# Fibrinogen-like protein 1 and a nanobody, one mutation at a time

The target is fibrinogen-like protein 1 from the fruit fly *Drosophila bipectinata*, and the binder is a nanobody, numbered sequentially along its chain.

Target sequence: MQLPGSDPLKVVCLSDSELGSGWLMIYRKHYNSPKLNRTYEDFDSGFGDLGTDSIPYYFIGLNRLHILTSGMAHEVILTTFPLGRRRCEHFVIGDRREGFKVKSIANCTGDDIWLSPKQGSKFSTFDQDEDGVPGRNLVKEEGFGWWFDPDMSRISHESDHIGVFIRRTG

Starting nanobody: QVQLVESGGGLVQAGGSLRLSCAASGSTFTILYYGWYRQAPGKQRDFLAVINLDGGTRYADSVKGRFTISRDNAKNTAYLQMNSLKVEDTAVYYCAALGDYLNDEIYWGQGTQVTVSS

Predicted structure:
Amino acid sequence: MQLPGSDPLKVVCLSDSELGSGWLMIYRKHYNSPKLNRTYEDFDSGFGDLGTDSIPYYFIGLNRLHILTSGMAHEVILTTFPLGRRRCEHFVIGDRREGFKVKSIANCTGDDIWLSPKQGSKFSTFDQDEDGVPGRNLVKEEGFGWWFDPDMSRISHESDHIGVFIRRTG
Amino acid sequence: QVQLVESGGGLVQAGGSLRLSCAASGSTFTILYYGWYRQAPGKQRDFLAVINLDGGTRYADSVKGRFTISRDNAKNTAYLQMNSLKVEDTAVYYCAALGDYLNDEIYWGQGTQVTVSS
């Protein structure tokens, strides 16, 4: 699949026995992996390796994610190992001028996951701190790019694996 | 499709040791993560330990220093070495695995009882 103004998009579709089919992977991080500790430009463009002989890691690209979620309504699922799953609706990511912020995320059900993106949170990387926590860089502390916010400046890091998937709702 | 079978549970005196095993079958790929959990009667299931494909580990504070998770990728098997067991370690112990390369499905074993007597 190729989106206007971007490189060819690597697409991973997922079916899950409990969640159904048609889920597009946008983010995958494994325990203790440095592969998601990337620059803002890398996260803008996307990256990954989903080969069968290596530990997979993946990010679809913030620009692609903006185009996808702004064009059509989407729901989002976060999966974490060992903690659980959370599903939300109306998932929309802003463009680069807005810091790729979570413009909308609503009607969440499932497990309470500490990494759940909050509406208004901007995307942070080790080289672009948008976490809203003065004097700290949560990406440097956690070692991966994410929509960090002040509520995430807490002490518990229970999740070792992060998977994020989106699906059109209509 | 992936099936997990725990073994090694039983009755042990406080201060003693047990080694639990979790054998995975039905996967054509190496399991990415194994985890161990336990559930005492009337309690929520507690996370104990996780090991990733490259051997990285993390432990719950309650068992750190006493329990050791390990894996043998050639045998598709994970282990939990439990030392210095206490009566409060009494629970059903569950193995969990995060699926193959292409999905995030979590597989659970049936559990094995561990009883620590004083």

Everything said here about structure and binding comes from computed models; none of it was measured.

## Tyrosine 101 to asparagine

The first mutation is in CDR3, the nanobody's third binding loop. In the starting design, the side chain of Tyr101 hydrogen-bonds to the backbone of the target's Thr52 and rests against Thr52 and Pro56, while its backbone bonds to the target's Arg28. Does tyrosine 101 to asparagine raise, lower or preserve binding to the target?

It is predicted to raise it, by a large margin, so this variant becomes the current lead. Curiously, Asn101 itself makes only slight contact with Arg28. The gains are elsewhere: the binder's Tyr33 now hydrogen-bonds to the backbone of the target's Asp160, and the binder's Leu53 meets the target's Tyr31. Perhaps the smaller side chain lets the neighboring loops settle closer, though the contacts only partly explain so big a gain.

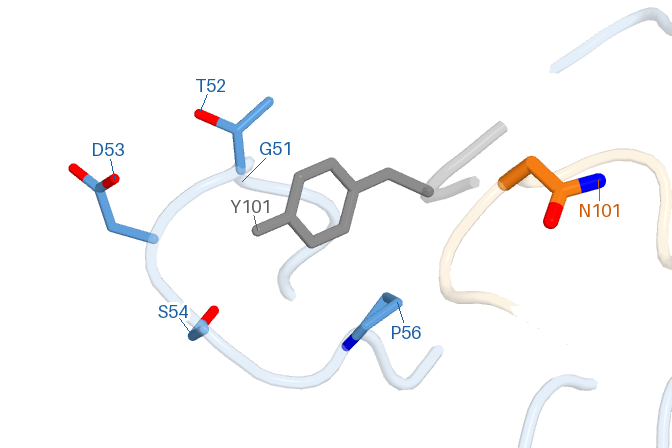
Tyrosine 101 to asparagine, with the old side chain in gray, the new one in orange and the target's Gly51, Thr52, Asp53, Ser54 and Pro56 in blue. Here and below, any dashes link polar atoms that lie close in one sampled model; the text goes by what most predictions agree on, which may be fewer bonds.

## Tyrosine 33 to asparagine

Tyr33 sits in CDR1. In the current lead its side chain hydrogen-bonds to the backbone of the target's Tyr31 and Asp160, and its ring lies against Tyr31, Phe81, Asp160 and His161. Does tyrosine 33 to asparagine make the nanobody bind the target better?

No, it is expected to bind worse, and the lead stays as it was. Asn33 reaches only Phe81, and the binder's Leu53 and Asp54 lose their hold on the target's Tyr31. Asparagine is polar but small and has no aromatic ring, so it probably can't cover the surface that tyrosine does.

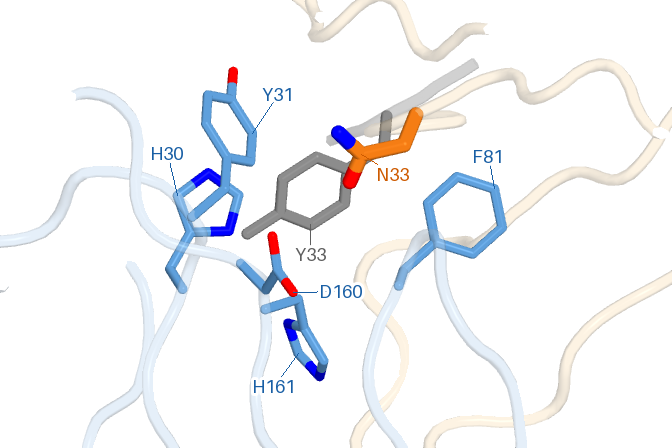
Tyrosine 33 to asparagine, beside the target's His30, Tyr31, Phe81, Asp160 and His161.

## Arginine 58 to aspartate

Arg58, in CDR2, forms a salt bridge with the target's Asp160 and hydrogen-bonds to the backbone of Glu158. This round reverses its charge. Does the arginine 58 to aspartate variant retain, exceed or fall short of the lead's binding?

It is predicted to fall far short, and the lead is unchanged. Asp58 lies against the target's His157 and Glu158, with no salt bridge. The likely reason is charge: a negative side chain now faces a negatively charged patch of the target.

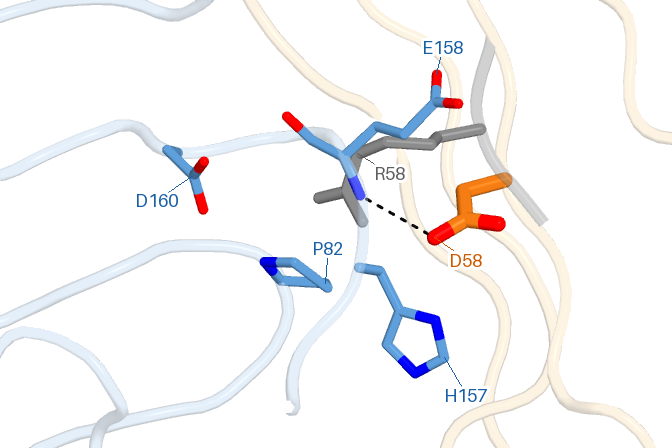
Arginine 58 to aspartate, near the target's Pro82, His157, Glu158 and Asp160.

## Arginine 58 to leucine

The same position is tried again, starting from the same Arg58 and its contacts with Asp160 and Glu158, but with a side chain that carries no charge. How does binding shift, if at all, with arginine 58 to leucine?

It shifts sharply downward in the predictions, so the mutation is dropped. Leu58 finds no lasting contact with the target, and Tyr33 also lets go of Asp160. A greasy side chain can't pair with an acidic one, which probably accounts for much of the loss.

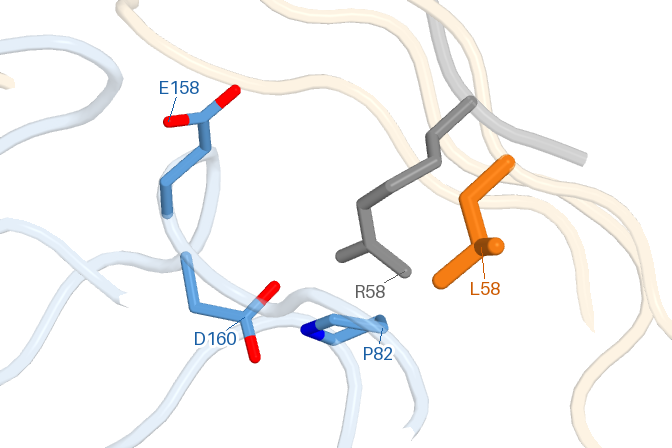
Arginine 58 to leucine, near the target's Pro82, Glu158 and Asp160.

## Tyrosine 33 to arginine

Back in CDR1, Tyr33 still bonds to the backbone of the target's Tyr31 and Asp160 and rests on Tyr31, Phe81, Asp160 and His161. Arginine is long and positively charged, and an acidic residue is close by. Is binding preserved, improved or reduced following tyrosine 33 to arginine?

Strongly reduced, according to the prediction, and the lead stands. The model doesn't settle on a reliable placement for this variant, so there are no contacts to explain the result. One plausible reading is that a flexible charged chain is a poor replacement for an aromatic ring beside Tyr31 and Phe81.

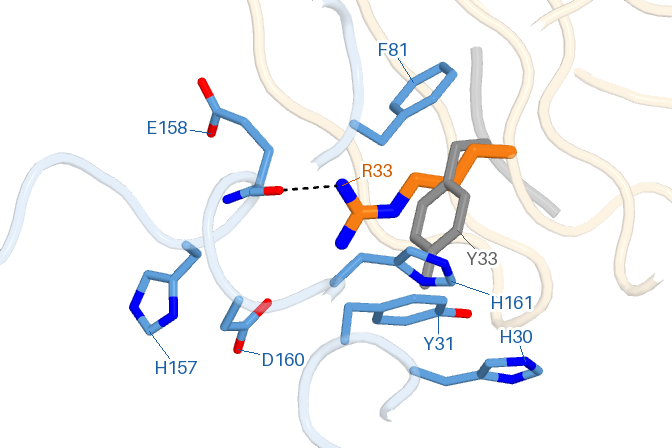
Tyrosine 33 to arginine, with the target's His30, Tyr31, Phe81, His157, Glu158, Asp160 and His161.

## Aspartate 100 to valine

Asp100 is in CDR3, where it rests against the target's Pro56. Valine is similar in size but uncharged and water-avoiding. Is the aspartate 100 to valine variant better, worse or a tie?

Worse, and by a wide margin in the modelled ranking, so Asp100 stays. Val100 still touches Pro56, but Tyr33 loses both its hydrogen bond to Asp160 and its packing there. The local contact hardly changes, so it can't explain the drop. Losing a negative charge in a region that includes the target's Arg28 may contribute.

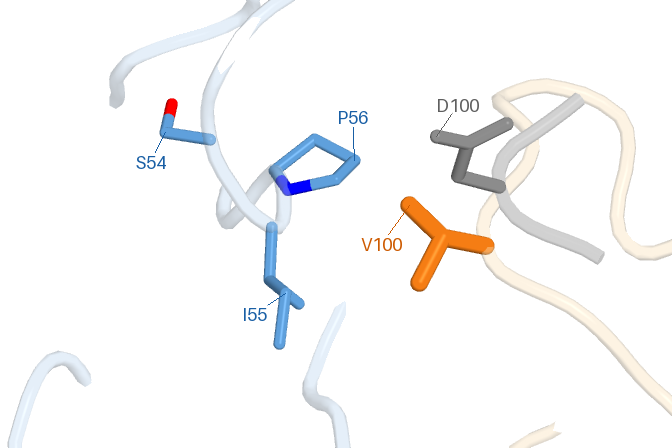
Aspartate 100 to valine, near the target's Ser54, Ile55 and Pro56.

## Aspartate 104 to leucine

Asp104, also in CDR3, is well connected: a salt bridge with the target's Arg28, hydrogen bonds to Thr79 and His161, and contact with Phe165. Does aspartate 104 to leucine raise, lower or preserve binding?

It is predicted to preserve it, roughly, and with no clear gain the lead is kept. Leu104 gives up the salt bridge and settles among the target's Leu14, Asp16, Trp23 and Phe165, while its backbone bonds to Arg85. New water-avoiding contacts seem to make up for the lost charge pairing.

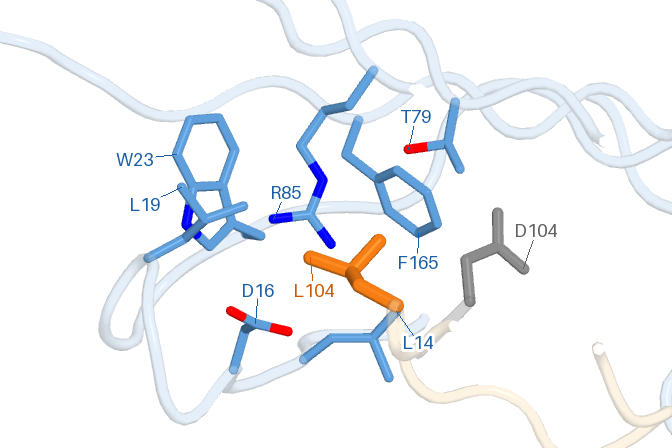
Aspartate 104 to leucine, with the target's Leu14, Asp16, Leu19, Trp23, Thr79, Arg85 and Phe165.

## Tyrosine 33 to leucine

A third replacement for Tyr33 keeps some greasy bulk but removes the ring and the hydroxyl. The tyrosine it replaces still holds the target's Tyr31, Phe81, Asp160 and His161. Would tyrosine 33 to leucine make the nanobody bind better?

No, it is predicted to bind much worse, and the lead is unchanged. Leu33 keeps its packing on Tyr31 and Phe81 but loses the hydrogen bonds and all contact with Asp160 and His161. Leucine has no polar group in its side chain, so it can fill only part of tyrosine's role.

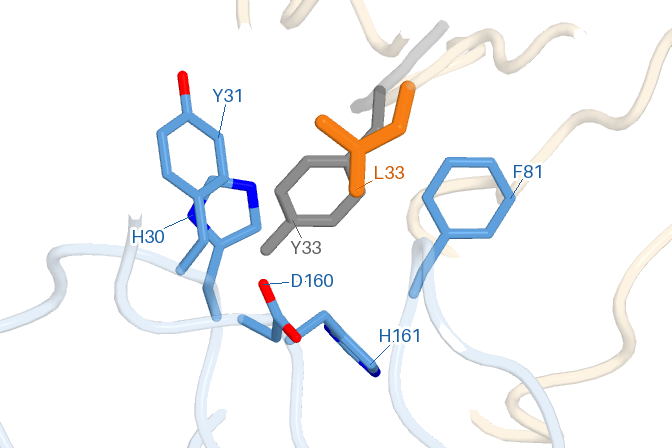
Tyrosine 33 to leucine, beside the target's His30, Tyr31, Phe81, Asp160 and His161.

## Asparagine 103 to glutamine

Asn103, in CDR3, makes only light contact with the target's Leu14 and Phe165. Glutamine has the same chemistry with a slightly longer reach. Does the asparagine 103 to glutamine variant retain, exceed or fall short of the lead's binding?

It is expected to about retain it, which isn't enough to replace the lead. Gln103 grazes Ser15 and Arg85 as well as Leu14 and Phe165, and Arg58 adds a salt bridge with Glu158. The side chains are so alike that a near tie is unsurprising.

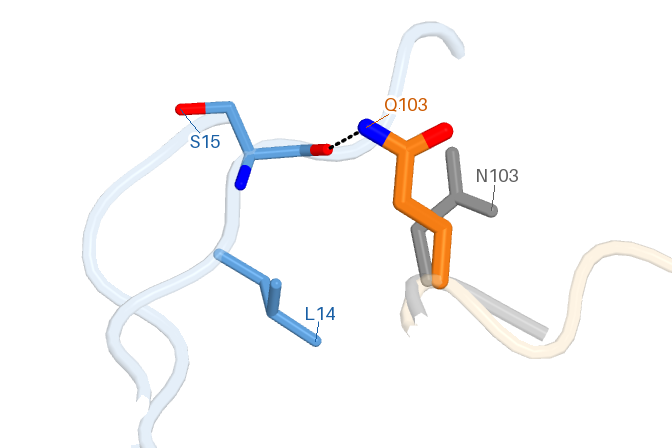
Asparagine 103 to glutamine, near the target's Leu14 and Ser15.

## Tyrosine 34 to phenylalanine

Tyr34 is next to Tyr33 in CDR1 but does little at the interface, with just a faint touch on the target's Phe81. The mutation removes one hydroxyl and keeps the ring. How does binding shift, if at all, with tyrosine 34 to phenylalanine?

It shifts upward in the predictions, plainly though not dramatically, and this variant becomes the current lead, now carrying both Asn101 and Phe34. Phe34 touches Phe81 as lightly as before. The one new contact is a hydrogen bond from the backbone of Asp104 to the target's Arg85. The contacts leave the gain mostly unexplained; the hydroxyl may simply have been unhelpful where it was.

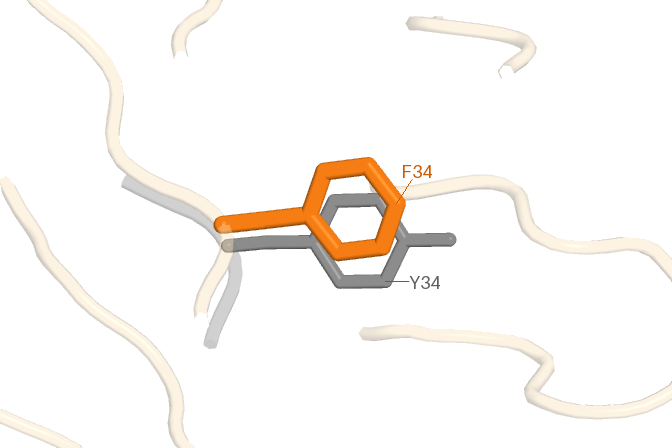
Tyrosine 34 to phenylalanine, where no target residue is close enough to be drawn.

## Asparagine 52 to leucine

Asn52 sits in CDR2 and rests against the target's Tyr31. Leucine is about as large but not polar. Is binding preserved, improved or reduced following asparagine 52 to leucine?

Greatly reduced, by prediction, so Asn52 remains. Leu52 still lies on Tyr31, and Tyr33 even gains a hydrogen bond to His161. But Asp54 loses its hydrogen bond to Tyr31, Leu53 its contact there, and Leu32 its contact with Ile55. Swapping a polar side chain for a greasy one may disturb the surrounding loops more than the contact it makes directly.

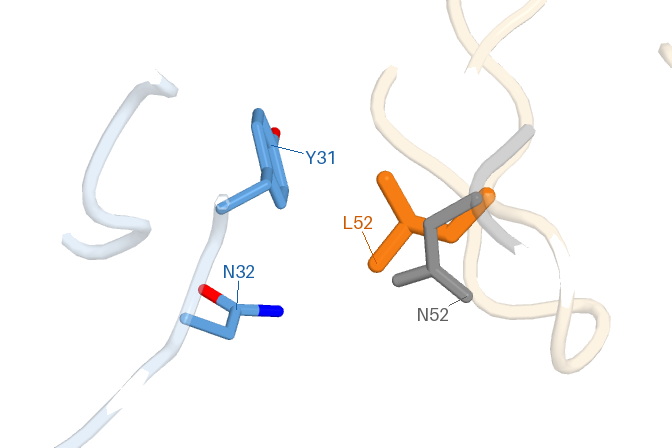
Asparagine 52 to leucine, near the target's Tyr31 and Asn32.

## Asparagine 101 to glutamate

This round returns to position 101, where Asn101's main link to the target is a hydrogen bond from its backbone to Arg28. Glutamate adds a negative charge near that positive residue. Is asparagine 101 to glutamate better, worse or a tie?

A tie, or close to it, in the computed ranking, and the lead keeps its asparagine. Glu101 makes the same backbone hydrogen bond to Arg28 and forms no salt bridge. Since the backbone makes the contact, the change of side chain probably matters little.

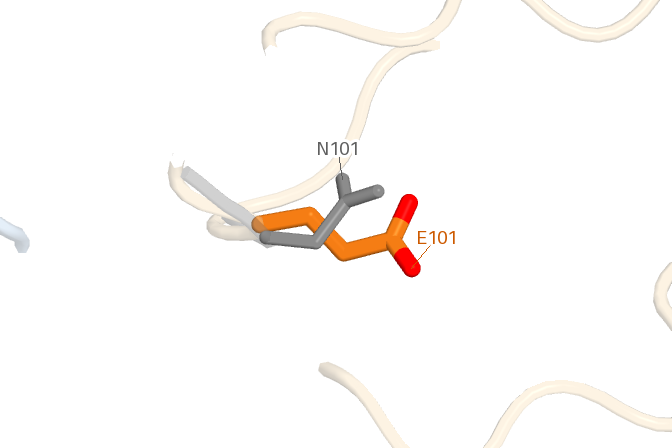
Asparagine 101 to glutamate, where no target residue is close enough to be drawn.

## Arginine 58 to valine

Arg58 still forms its salt bridge with the target's Asp160 in the new lead. Valine is short and uncharged. Does arginine 58 to valine raise, lower or preserve binding?

It is predicted to lower it severely, and the lead is unchanged. Val58 rests against Glu158, the salt bridge is gone, and Asp54 loses its hydrogen bond to Tyr31. As with aspartate and leucine here, the likeliest cause is the missing positive charge opposite Asp160.

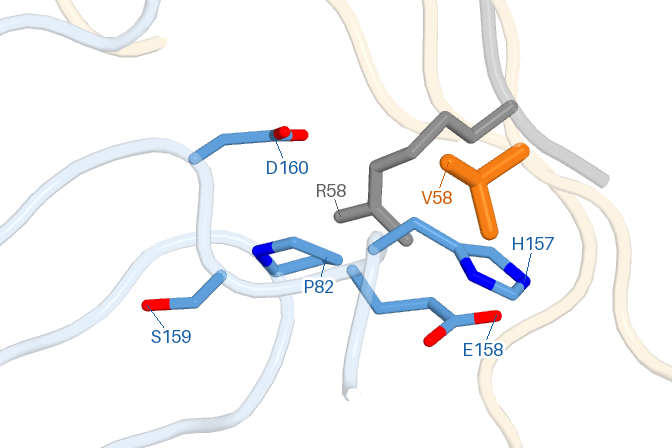
Arginine 58 to valine, near the target's Pro82, His157, Glu158, Ser159 and Asp160.

## Alanine 96 to leucine

Ala96, at the start of CDR3, is small and lies against the target's Phe81. Leucine offers more greasy surface but needs more room. Would alanine 96 to leucine make the nanobody bind better?

No, much worse binding is predicted, and Ala96 stays. The model finds no dependable arrangement for the variant, so the contacts can't say why. Size is a reasonable suspect: the larger side chain may not fit against Phe81.

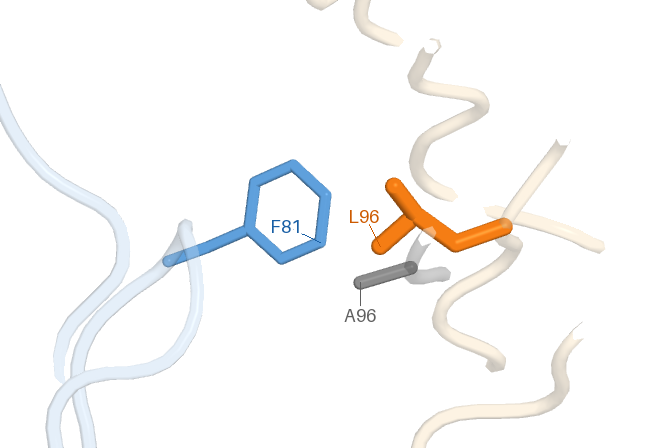
Alanine 96 to leucine, beside the target's Phe81.

## Leucine 98 to tyrosine

Leu98, in CDR3, nestles against the target's Phe81 and His161. Tyrosine brings a ring and a hydroxyl, and is bulkier. Does the leucine 98 to tyrosine variant retain, exceed or fall short of the lead's binding?

It is expected to fall far short, so the lead holds. Again the model gives no trustworthy placement, and no contacts to reason from. The added bulk, or the polar hydroxyl, may suit this spot poorly.

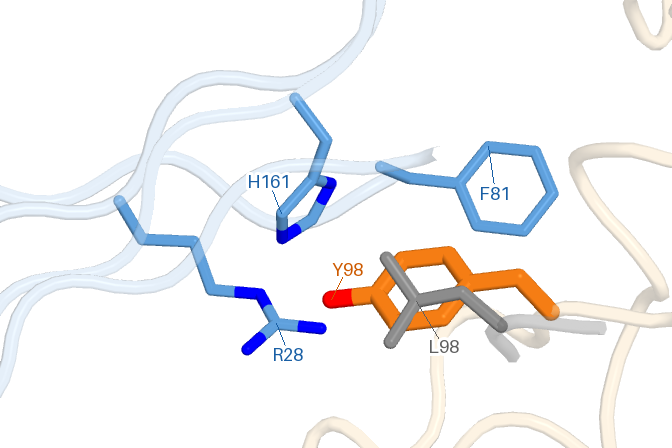
Leucine 98 to tyrosine, with the target's Arg28, Phe81 and His161.

## Aspartate 100 to arginine

Asp100 in CDR3 now makes only slight contact with the target's Arg28 and Pro56. This mutation turns its negative charge positive. How does binding shift, if at all, with aspartate 100 to arginine?

It shifts far downward in the predictions, and the lead is kept. No reliable pose emerges, so the cause is uncertain, but placing a second positive charge near Arg28 would be expected to cause repulsion.

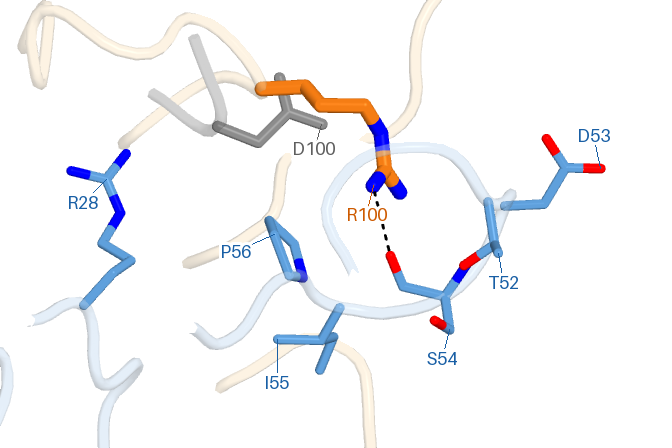
Aspartate 100 to arginine, near the target's Arg28, Thr52, Asp53, Ser54, Ile55 and Pro56.

## The final design

The overall best is the starting nanobody with two mutations, tyrosine 101 to asparagine and tyrosine 34 to phenylalanine. It is predicted to bind far better than the start, with moderate confidence in the modelled interface.

Final nanobody: QVQLVESGGGLVQAGGSLRLSCAASGSTFTILYFGWYRQAPGKQRDFLAVINLDGGTRYADSVKGRFTISRDNAKNTAYLQMNSLKVEDTAVYYCAALGDNLNDEIYWGQGTQVTVSS

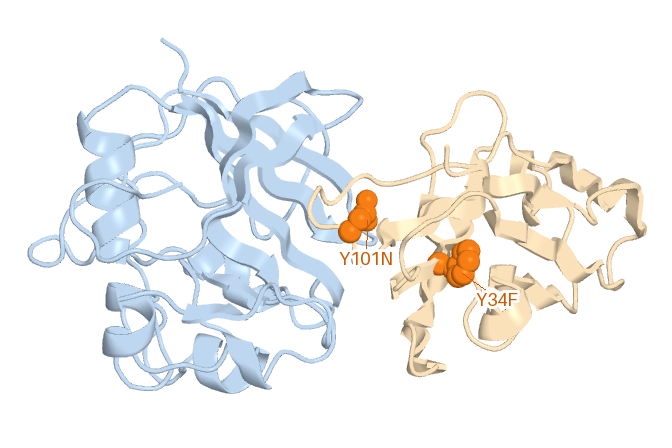
The whole final complex, with the target in pale blue, the binder in pale orange and the side chains that differ from the start shown as orange spheres.

## What this target wants from a binder

The predictions favor a tyrosine at position 33, facing the target's Tyr31, Phe81, Asp160 and His161. Asparagine, arginine and leucine all do worse there, which suggests that the ring and the polar group are both useful.

Position 58 calls for a positive charge opposite Asp160. Aspartate, leucine and valine all fail badly, so acidic and greasy side chains are best avoided.

Around Phe81, the predictions favor keeping alanine at 96 and leucine at 98. The one larger side chain tried at each is heavily penalized, though without a reliable pose to show why. Position 52 favors polar asparagine over leucine, and position 100 favors aspartate over valine or arginine, in keeping with the positive Arg28 nearby.

Other positions are more forgiving. At 101, giving up tyrosine is the largest single gain, and asparagine and glutamate then rank about equally. At 103, asparagine and glutamine are nearly interchangeable, and at 104 either a charged aspartate or a greasy leucine seems to serve. At 34, phenylalanine is favored over tyrosine, for reasons the contacts don't make clear.

The broad lesson is to hold on to the aromatic and charged anchors, avoid adding bulk beside Phe81, and remember that a side chain with many contacts, like Tyr101, isn't always one worth keeping.